# Shaping a nanobody against a Salinimonas Hpt domain

How does a binder cover a surface where oily and charged side chains lie side by side? The target, an Hpt domain-containing protein from Salinimonas, offers a mostly helical site that mixes leucines and isoleucines with arginines and a glutamate. Burying hydrocarbon is generally favorable, but polar groups that lose their water need new partners.

Target sequence: MSDTPITFNREGALQRLMNNETLLNRILEIFFGQAETRLSDIRQDIQQGRYSDAQATTHGLKGSAGEVGAERLHRCLGDLEKALKENSAQAEELYKVAVVEYQQFSQQAR

Starting nanobody (VHH): DVQLVESGGGLVQPGGSLRLSCAASESILDIFLLAWYRQGPGEQRELVAVIIGEDSTVYADSVKGRFTISRDNAKNMVYLLMSNLRPEDTAVYYCNRGSLEPWGQGTQVTVSS

Here is the predicted structure of the unmutated complex.
């Protein structure tokens, strides 16, 4: 496991899936089918002050990101989740960072 | 952290059926990937079936058409329905979240005349 998170740890994700390439591709397809809706819901909830709802969605997306090897996105979503739990004003900026990391992951994994 | 406990194994004849259960210590509603693995005598652990999200499933070629994975979010359970069992299905079966340690005790399935 790398000490520094990277955008897409394909090898780590494959190892967790017993080197099944077809399964990894299927999991990535499902991840991308859900992720943009979840990010949109998080944004809307932050904008409406619904930090508890945003936190719950962020928690789920964070778990999925870890499973698909999106290490930088996983870290960013962890930071965002913490900010949401604390009702921190940093949540909006951390959301923007997460969107950037999602886009970088999408570019590498699609 | 979610603990997953396997049960439902046993001795069954070739051609028989068995349903394995995996009980979770907490809600599985937001768990993205749940899977069954197995390890036969002297073999490495191998992936058997995966459920992704609510109802997307993937199976190893050796069990496709015979095994069915499902999840019950209300009961926090994952199931593996095994039918038309063969001696080569003999193994300890494990439930896990994408091959993450620690592994449970597993549940032994033995298919023998």
């Amino acid at each position: 496991m790398s000490d520094t998170p990277i955008t897409f740890n394909r090898e780590g994700a494959l190892q967790r899936l017993m080197n099944n390439e077809t399964l990894l591709n299927r999991i990535l397809e499902i991840f991308f089918g859900q992720a943009e809706t979840r990010l949109s819901d998080i944004r809307q909830d932050i904008q409406q002050g619904r930090y508890s709802d945003a936190q719950a969605t962020t928690h789920g997306l964070k778990g999925s990101a870890g499973e698909v090897g999106a290490e930088r996105l996983h870290r960013c979503l962890g930071d965002l989740e913490k900010a949401l739990k604390e009702n921190s004003a940093q949540a909006e900026e951390l959301y923007k960072v997460a969107v950037v990391e999602y886009q970088q992951f999408s570019q590498q994994a699609r | 952290d979610v603990q997953l406990v396997e049960s439902g194994g046993g001795l069954v004849q070739p051609g028989g059926s068995l349903r394995l259960s995996c009980a979770a210590s907490e809600s599985i509603l937001d768990i993205f990937l749940l899977a069954w693995y197995r390890q036969g005598p002297g073999e490495q652990r191998e992936l058997v079936a995966v459920i992704i999200g609510e109802d997307s499933t993937v199976y190893a070629d050796s069990v496709k058409g015979r095994f069915t994975i499902s999840r019950d979010n209300a009961k926090n359970m994952v199931y593996l329905l095994m039918s038309n069992l063969r001696p080569e299905d003999t193994a300890v079966y494990y439930c896990n979240r994408g091959s993450l340690e620690p592994w449970g005790q597993g549940t032994q399935v033995t298919v023998s005349s």

All structures and binding effects here come from computer models, and none is measured. Residues are numbered sequentially along each chain, without an antibody numbering scheme. Each variant is compared with the reference, the best design so far. At first this is the starting nanobody, which has no reliably modelled position on the target.

## R97→H

Does R97→H, in the binder's CDR3 loop, hurt binding to the target?

Prediction: No, it is essentially neutral. H97 only grazes target E67, and the original arginine has no dependable placement for comparison. The reference stays.

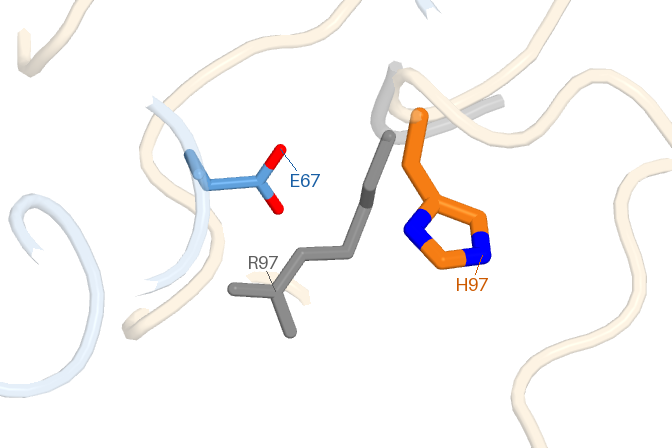
R97→H is shown with target E67, the old side chain in gray, the new one in orange and the target residue in blue. These views use one predicted model apiece and draw its polar contacts as dashes; the description keeps to bonds found in a majority of the models.

## I31→V

Which way does binding move with I31→V in CDR1?

Prediction: Neither way, to any clear degree. Valine is one carbon smaller, but neither design settles convincingly on the target, so there are no contacts to interpret. The binder keeps I31.

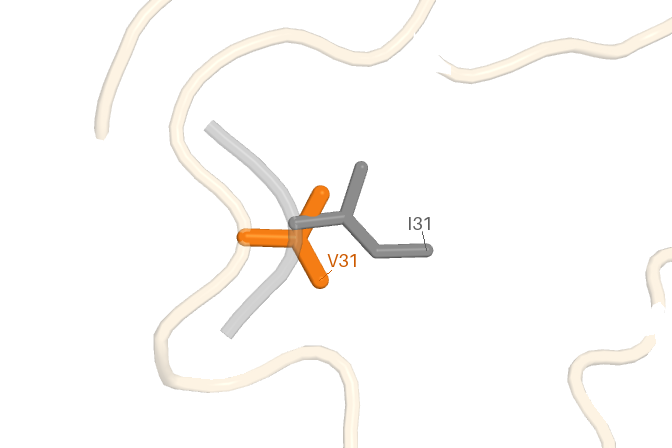
I31→V is shown with no target residue near enough to draw.

## I52→T, S56→N and R97→S

Would I52→T and S56→N in CDR2, together with R97→S in CDR3, disrupt binding?

Prediction: No, binding looks about the same. The placement is uncertain before and after, so this says little about what these positions need. None of the substitutions is kept.

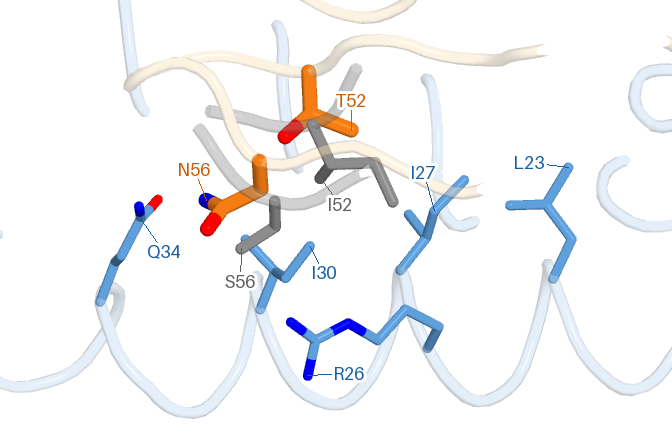
I52→T and S56→N are shown with target L23, R26, I27, I30 and Q34.

## S56→G

Is there any harm in removing a CDR2 side chain with S56→G?

Prediction: No, the effect is essentially neutral. Glycine gives up a hydroxyl and allows more backbone motion, but no trustworthy pose emerges. The reference is unchanged.

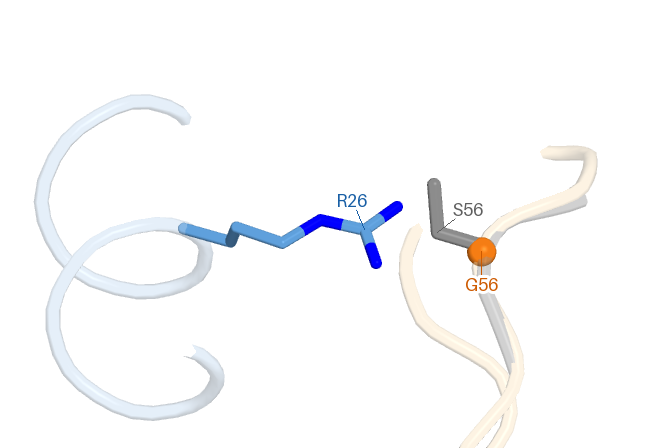
S56→G is shown near target R26, with the old binder laid onto the new pose.

## V50→E, G98→S and S99→D

In which direction does binding shift with V50→E in CDR2 plus G98→S and S99→D in CDR3?

Prediction: Downward, as binding deteriorates. The variant adds two carboxylates, which are costly to bury, but without a reliable pose no contact or single substitution can be blamed. The set is dropped.

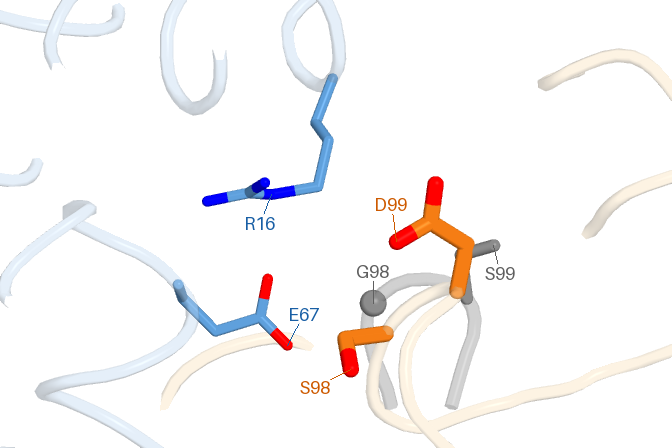
S99→D and G98→S are shown near target R16 and E67, with the old binder laid onto the new pose.

## L100→R

Would L100→R in CDR3 disrupt binding?

Prediction: No, it enhances binding. Where the leucine design has no settled placement, R100 forms a salt bridge with target E67 and rests against target R16. Two arginines close together can repel, so the pairing with glutamate presumably outweighs that cost. This variant becomes the reference.

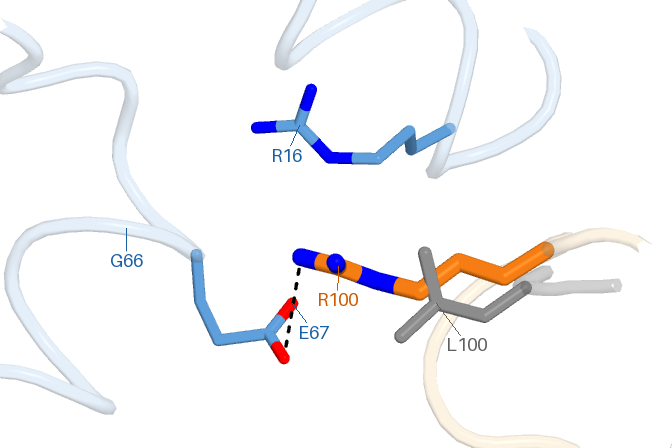
L100→R is shown with target R16, G66 and E67.

## S99→P

Before S99→P goes on an order sheet, does this CDR3 substitution hurt binding?

Prediction: Yes, binding suffers badly. In the reference, S99 lies against target R16 and M18, and its backbone hydrogen-bonds to that of R16. With proline, the binder no longer has a credible pose. Proline lacks an amide hydrogen and restricts the backbone, either of which could undo this pairing. S99 stays.

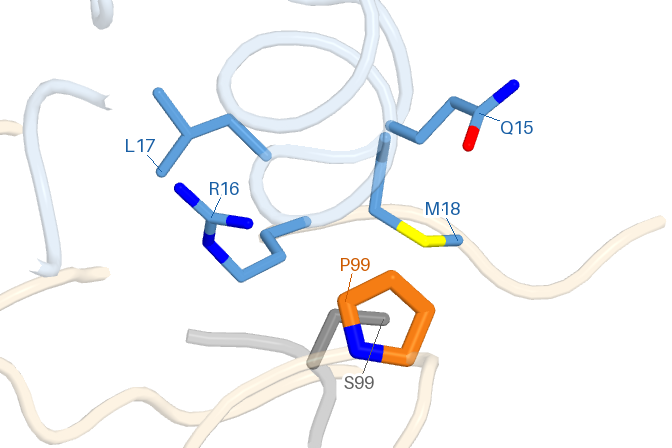
S99→P is shown with target Q15, R16, L17 and M18.

## V58→W

For V58→W in CDR2, which way does binding go?

Prediction: Upward, as binding improves. Both residues touch target L23, but the broad indole ring probably covers it more fully. The gain comes even though binder V50 leaves target L23, and binder S99 loses its backbone pairing with target R16 and its contact with M18. W58 joins the reference.

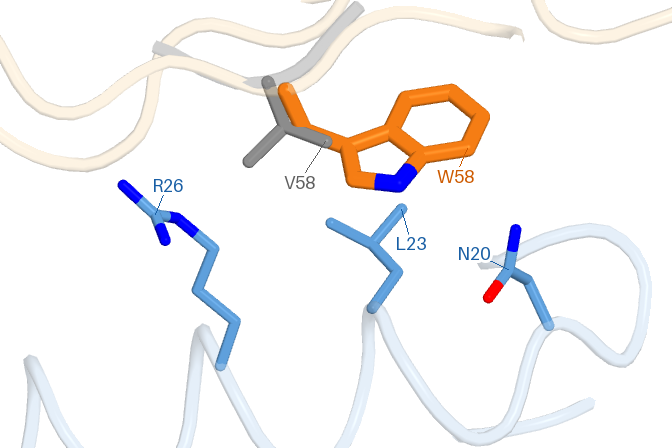
V58→W is shown with target N20, L23 and R26.

## S56→N

Would S56→N on its own disturb binding?

Prediction: No, binding looks undisturbed. Serine and asparagine both rest on target I30, whose hydrocarbon side chain offers the new amide no hydrogen bond. The reference keeps serine.

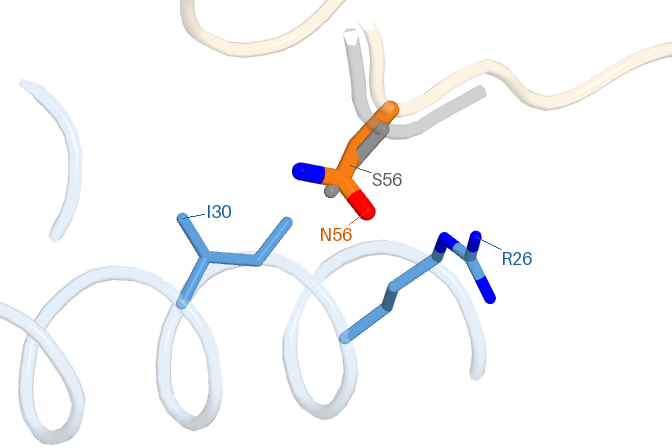
S56→N is shown with target R26 and I30.

## D30→N, F32→H and I52→W

Do D30→N and F32→H in CDR1, combined with I52→W in CDR2, hurt binding?

Prediction: Yes, binding suffers. Binder N30 gains a hydrogen bond to target H59 but leaves G60, while H32 gains one to target S64 but leaves I30. W52 adds target L23 to its existing partners, and framework L47 reaches target L17. Lost hydrophobic packing at 32 or crowding at 52 may outweigh these additions, though the effects cannot be separated. None is kept.

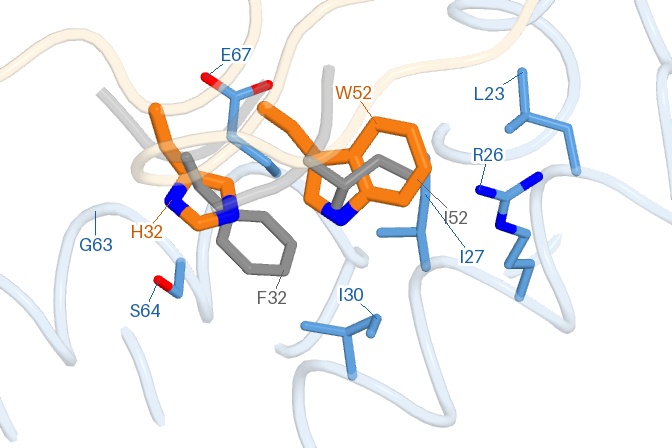
F32→H and I52→W are shown with target residues including L23, I27, I30, S64 and E67.

## F32→I

What direction does binding take with F32→I alone?

Prediction: Downward, toward weaker binding. Binder F32 lies against target I30, S64 and E67. Isoleucine keeps I30 and S64, adds target I27 and F31, and trades packing on E67 for a backbone hydrogen bond.

Elsewhere, binder E26 bonds to target H59, while binder D30 leaves H59 for a salt bridge with target R38. Binder T57 loses its backbone hydrogen bond to target R26, and R100 its salt bridge to target E67. The phenyl ring may therefore help seat the whole binder, and F32 stays.

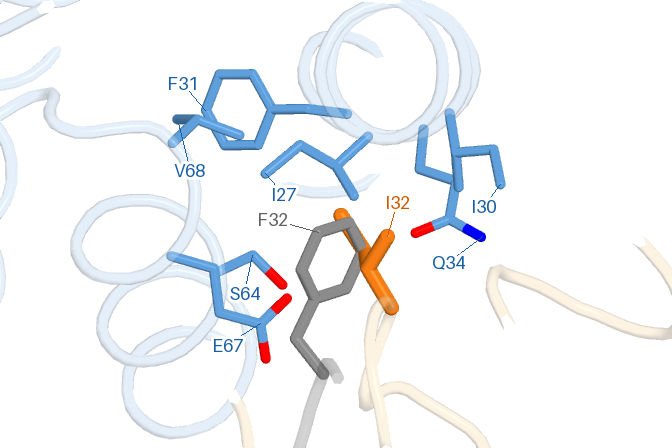
F32→I is shown with target residues including I27, I30, F31, S64 and E67.

## L33→I, S56→N and S99→N

Would L33→I, S56→N and S99→N, one in each CDR, disrupt binding?

Prediction: No, together they enhance it. I33 retains leucine's contact with target I27 and adds packing and a backbone hydrogen bond to E67. N56 stays on target I30. At 99, the hydrogen bond moves from the backbone of target R16 to that of Q15, and asparagine touches M18 as well as R16. Since S56→N alone is neutral, the gain probably involves one or both of the others. All three enter the reference.

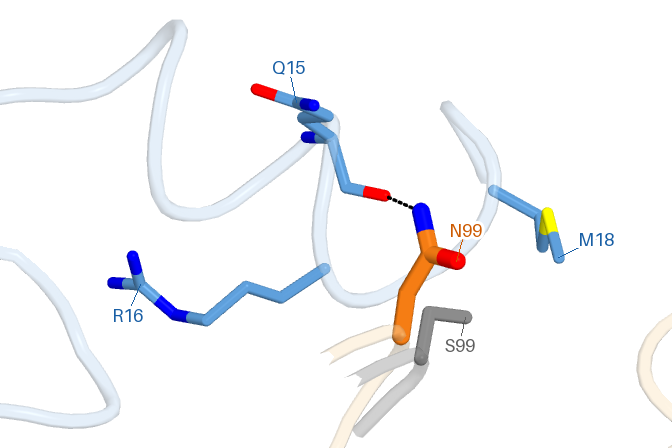
S99→N is shown with target Q15, R16 and M18.

## I33→V, T57→S and G98→F

Is binding harmed by I33→V in CDR1, T57→S in CDR2 and G98→F in CDR3?

Prediction: Yes, it weakens. V33 stops packing against target E67, although positions 33 and 57 keep their backbone hydrogen bonds. Where glycine only skims target R16, F98 presses on R16, L17, I27 and E67. Binder N99 loses its bond to target Q15, and both N99 and framework R45 leave target M18. The ring may displace its neighbors, but it is not tested alone. The reference stands.

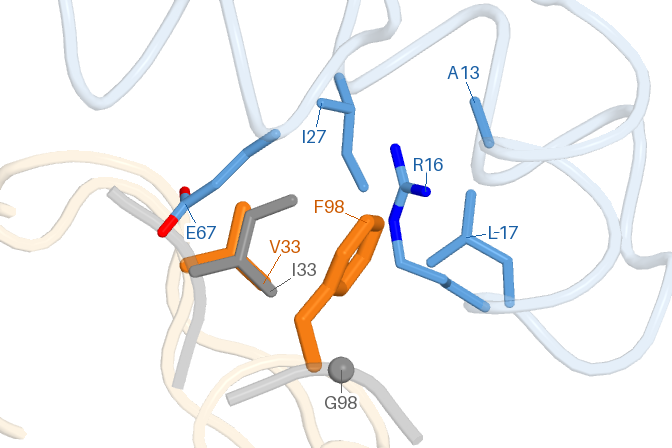
G98→F and I33→V are shown with target A13, R16, L17, I27 and E67.

## I52→L

Which way does I52→L in CDR2 move binding?

Prediction: Sharply downward. Both isomers touch target I27 and I30, and binder V50 even gains contact with target L23, so the contacts do not explain the loss. Isoleucine branches closer to the backbone, which may suit this helix face or steady the loop. I52 stays.

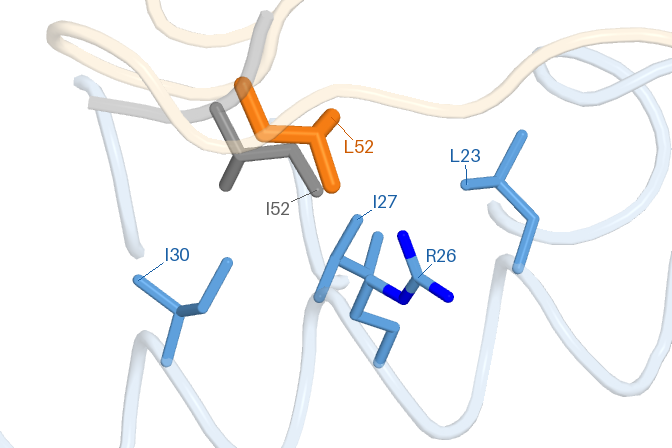
I52→L is shown with target L23, R26, I27 and I30.

## N56→F

Would N56→F in CDR2 disrupt binding?

Prediction: Yes, binding is impaired. Phenylalanine keeps the contact with target I30 and reaches R26, but neighboring binder T57 loses its backbone hydrogen bond to that arginine. The added packing seems too little to repay that loss. N56 is retained.

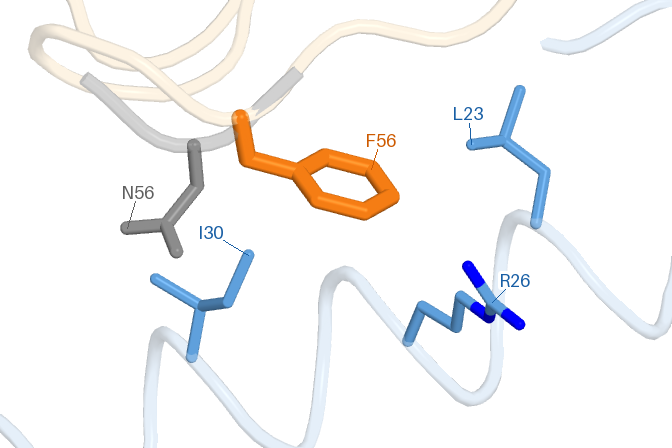
N56→F is shown with target L23, R26 and I30.

## W58→D

Does W58→D in CDR2 cost any binding?

Prediction: Yes, binding suffers. Aspartate still touches target L23, and binder V50 now does too. A short, charged group is probably poor cover for leucine, in keeping with tryptophan's modelled advantage over the smaller valine. W58 remains.

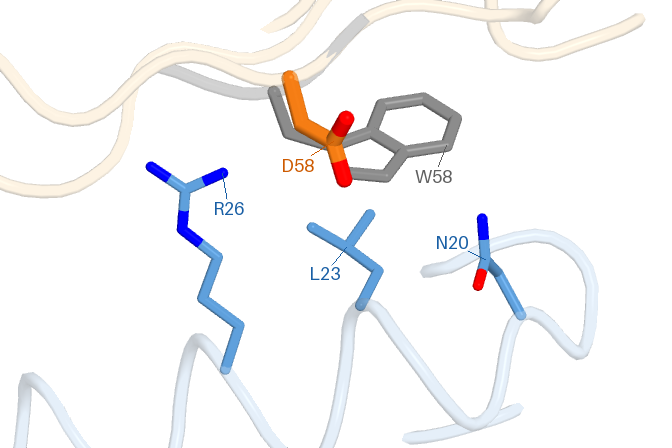
W58→D is shown with target N20, L23 and R26.

## G98→N

For G98→N in CDR3, what is the direction of any change in binding?

Prediction: Strongly upward. Glycine merely brushes target R16, whereas asparagine lies against target E67 and hydrogen-bonds to it. Next door, binder N99 gains a hydrogen bond to the backbone of target R16.

The binder gives up Y37's bond to that same backbone, R45's contact with target M18 and R97's salt bridge with target E67. The new polar arrangement appears to be worth more than these, and N98 joins the reference.

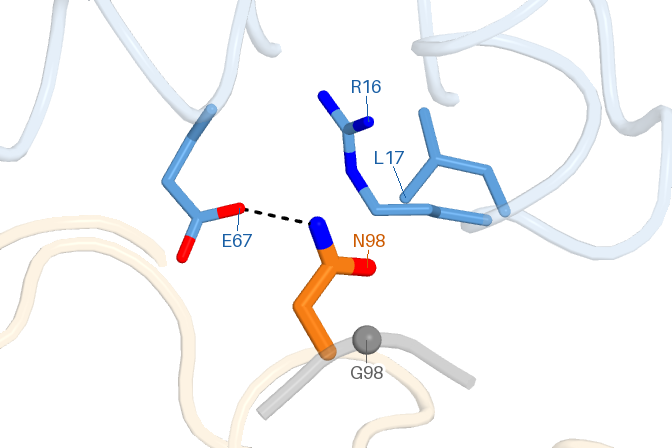
G98→N is shown with target R16, L17 and E67.

## N98→S

Would N98→S at the same position disrupt binding?

Prediction: Yes, binding is weakened. Serine still hydrogen-bonds to target E67, but it leans on target R16 instead of E67, and binder N99 loses its bond to the R16 backbone. A bond to E67 thus seems only part of asparagine's value, and its shape may also position its neighbor. N98 stays.

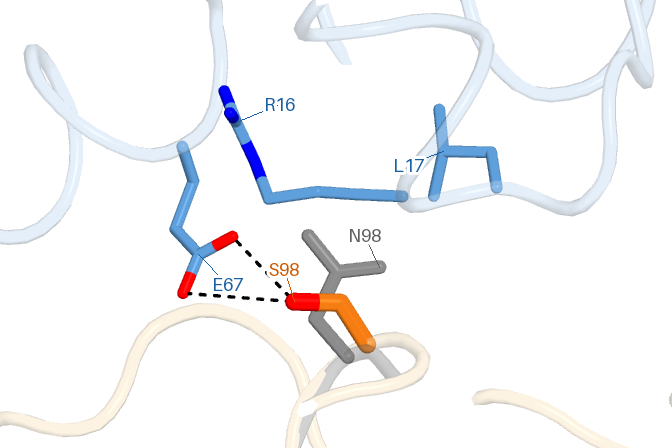
N98→S is shown with target R16, L17 and E67.

## E101→P

Does E101→P in CDR3 hurt binding?

Prediction: No, it is essentially neutral. Neither residue makes lasting contact with the target, which may be why proline is tolerated here and not at 99. The reference keeps E101.

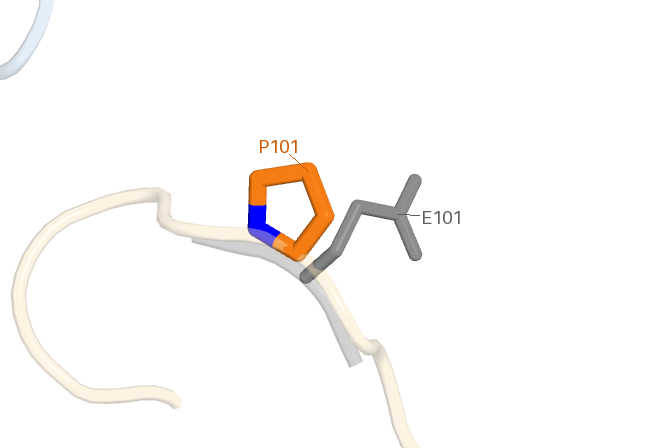
E101→P is shown with no target residue near enough to draw.

## What does this target want from a binder?

The best design carries L33→I, S56→N, V58→W, G98→N, S99→N and L100→R. It has a confidently modelled interface and is predicted to bind far better than the starting nanobody.

Final sequence: DVQLVESGGGLVQPGGSLRLSCAASESILDIFILAWYRQGPGEQRELVAVIIGEDNTWYADSVKGRFTISRDNAKNMVYLLMSNLRPEDTAVYYCNRNNREPWGQGTQVTVSS

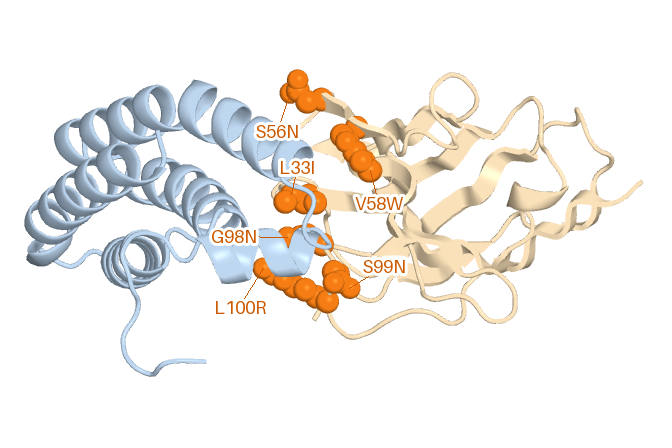
The whole final complex is shown with the target in pale blue, the binder in pale orange and the side chains that differ from the start as orange spheres.

The predictions favor well-fitted hydrophobic side chains over the target's helices. Aromatic binder F32 spans target I27, I30, F31, S64 and E67, with binder I33 beside it on I27 and E67. Binder I52 meets target R26, I27 and I30, and the large ring of W58 covers target N20 and L23. Around these, binder D30 touches target H59 and G60, and framework Y37 touches target M18. A small polar residue suits binder position 56, next to the backbone hydrogen bond from T57 to target R26.

At target R16 and E67, the predictions favor a polar CDR3. Asparagine at 98 bonds to the glutamate, arginine at 100 forms a salt bridge with it, and asparagine at 99 bonds to the R16 backbone, though N99 is never tested alone.

The models argue most strongly against proline at binder position 99 and leucine at 52. They also disfavor isoleucine at 32, phenylalanine at 56, aspartate at 58 and serine in place of N98. Neither a conservative swap nor extra contacts ensures better predicted binding, so the designs favored are those whose side chains fit the hydrophobic patch while CDR3 supplies partners for the polar groups beside it.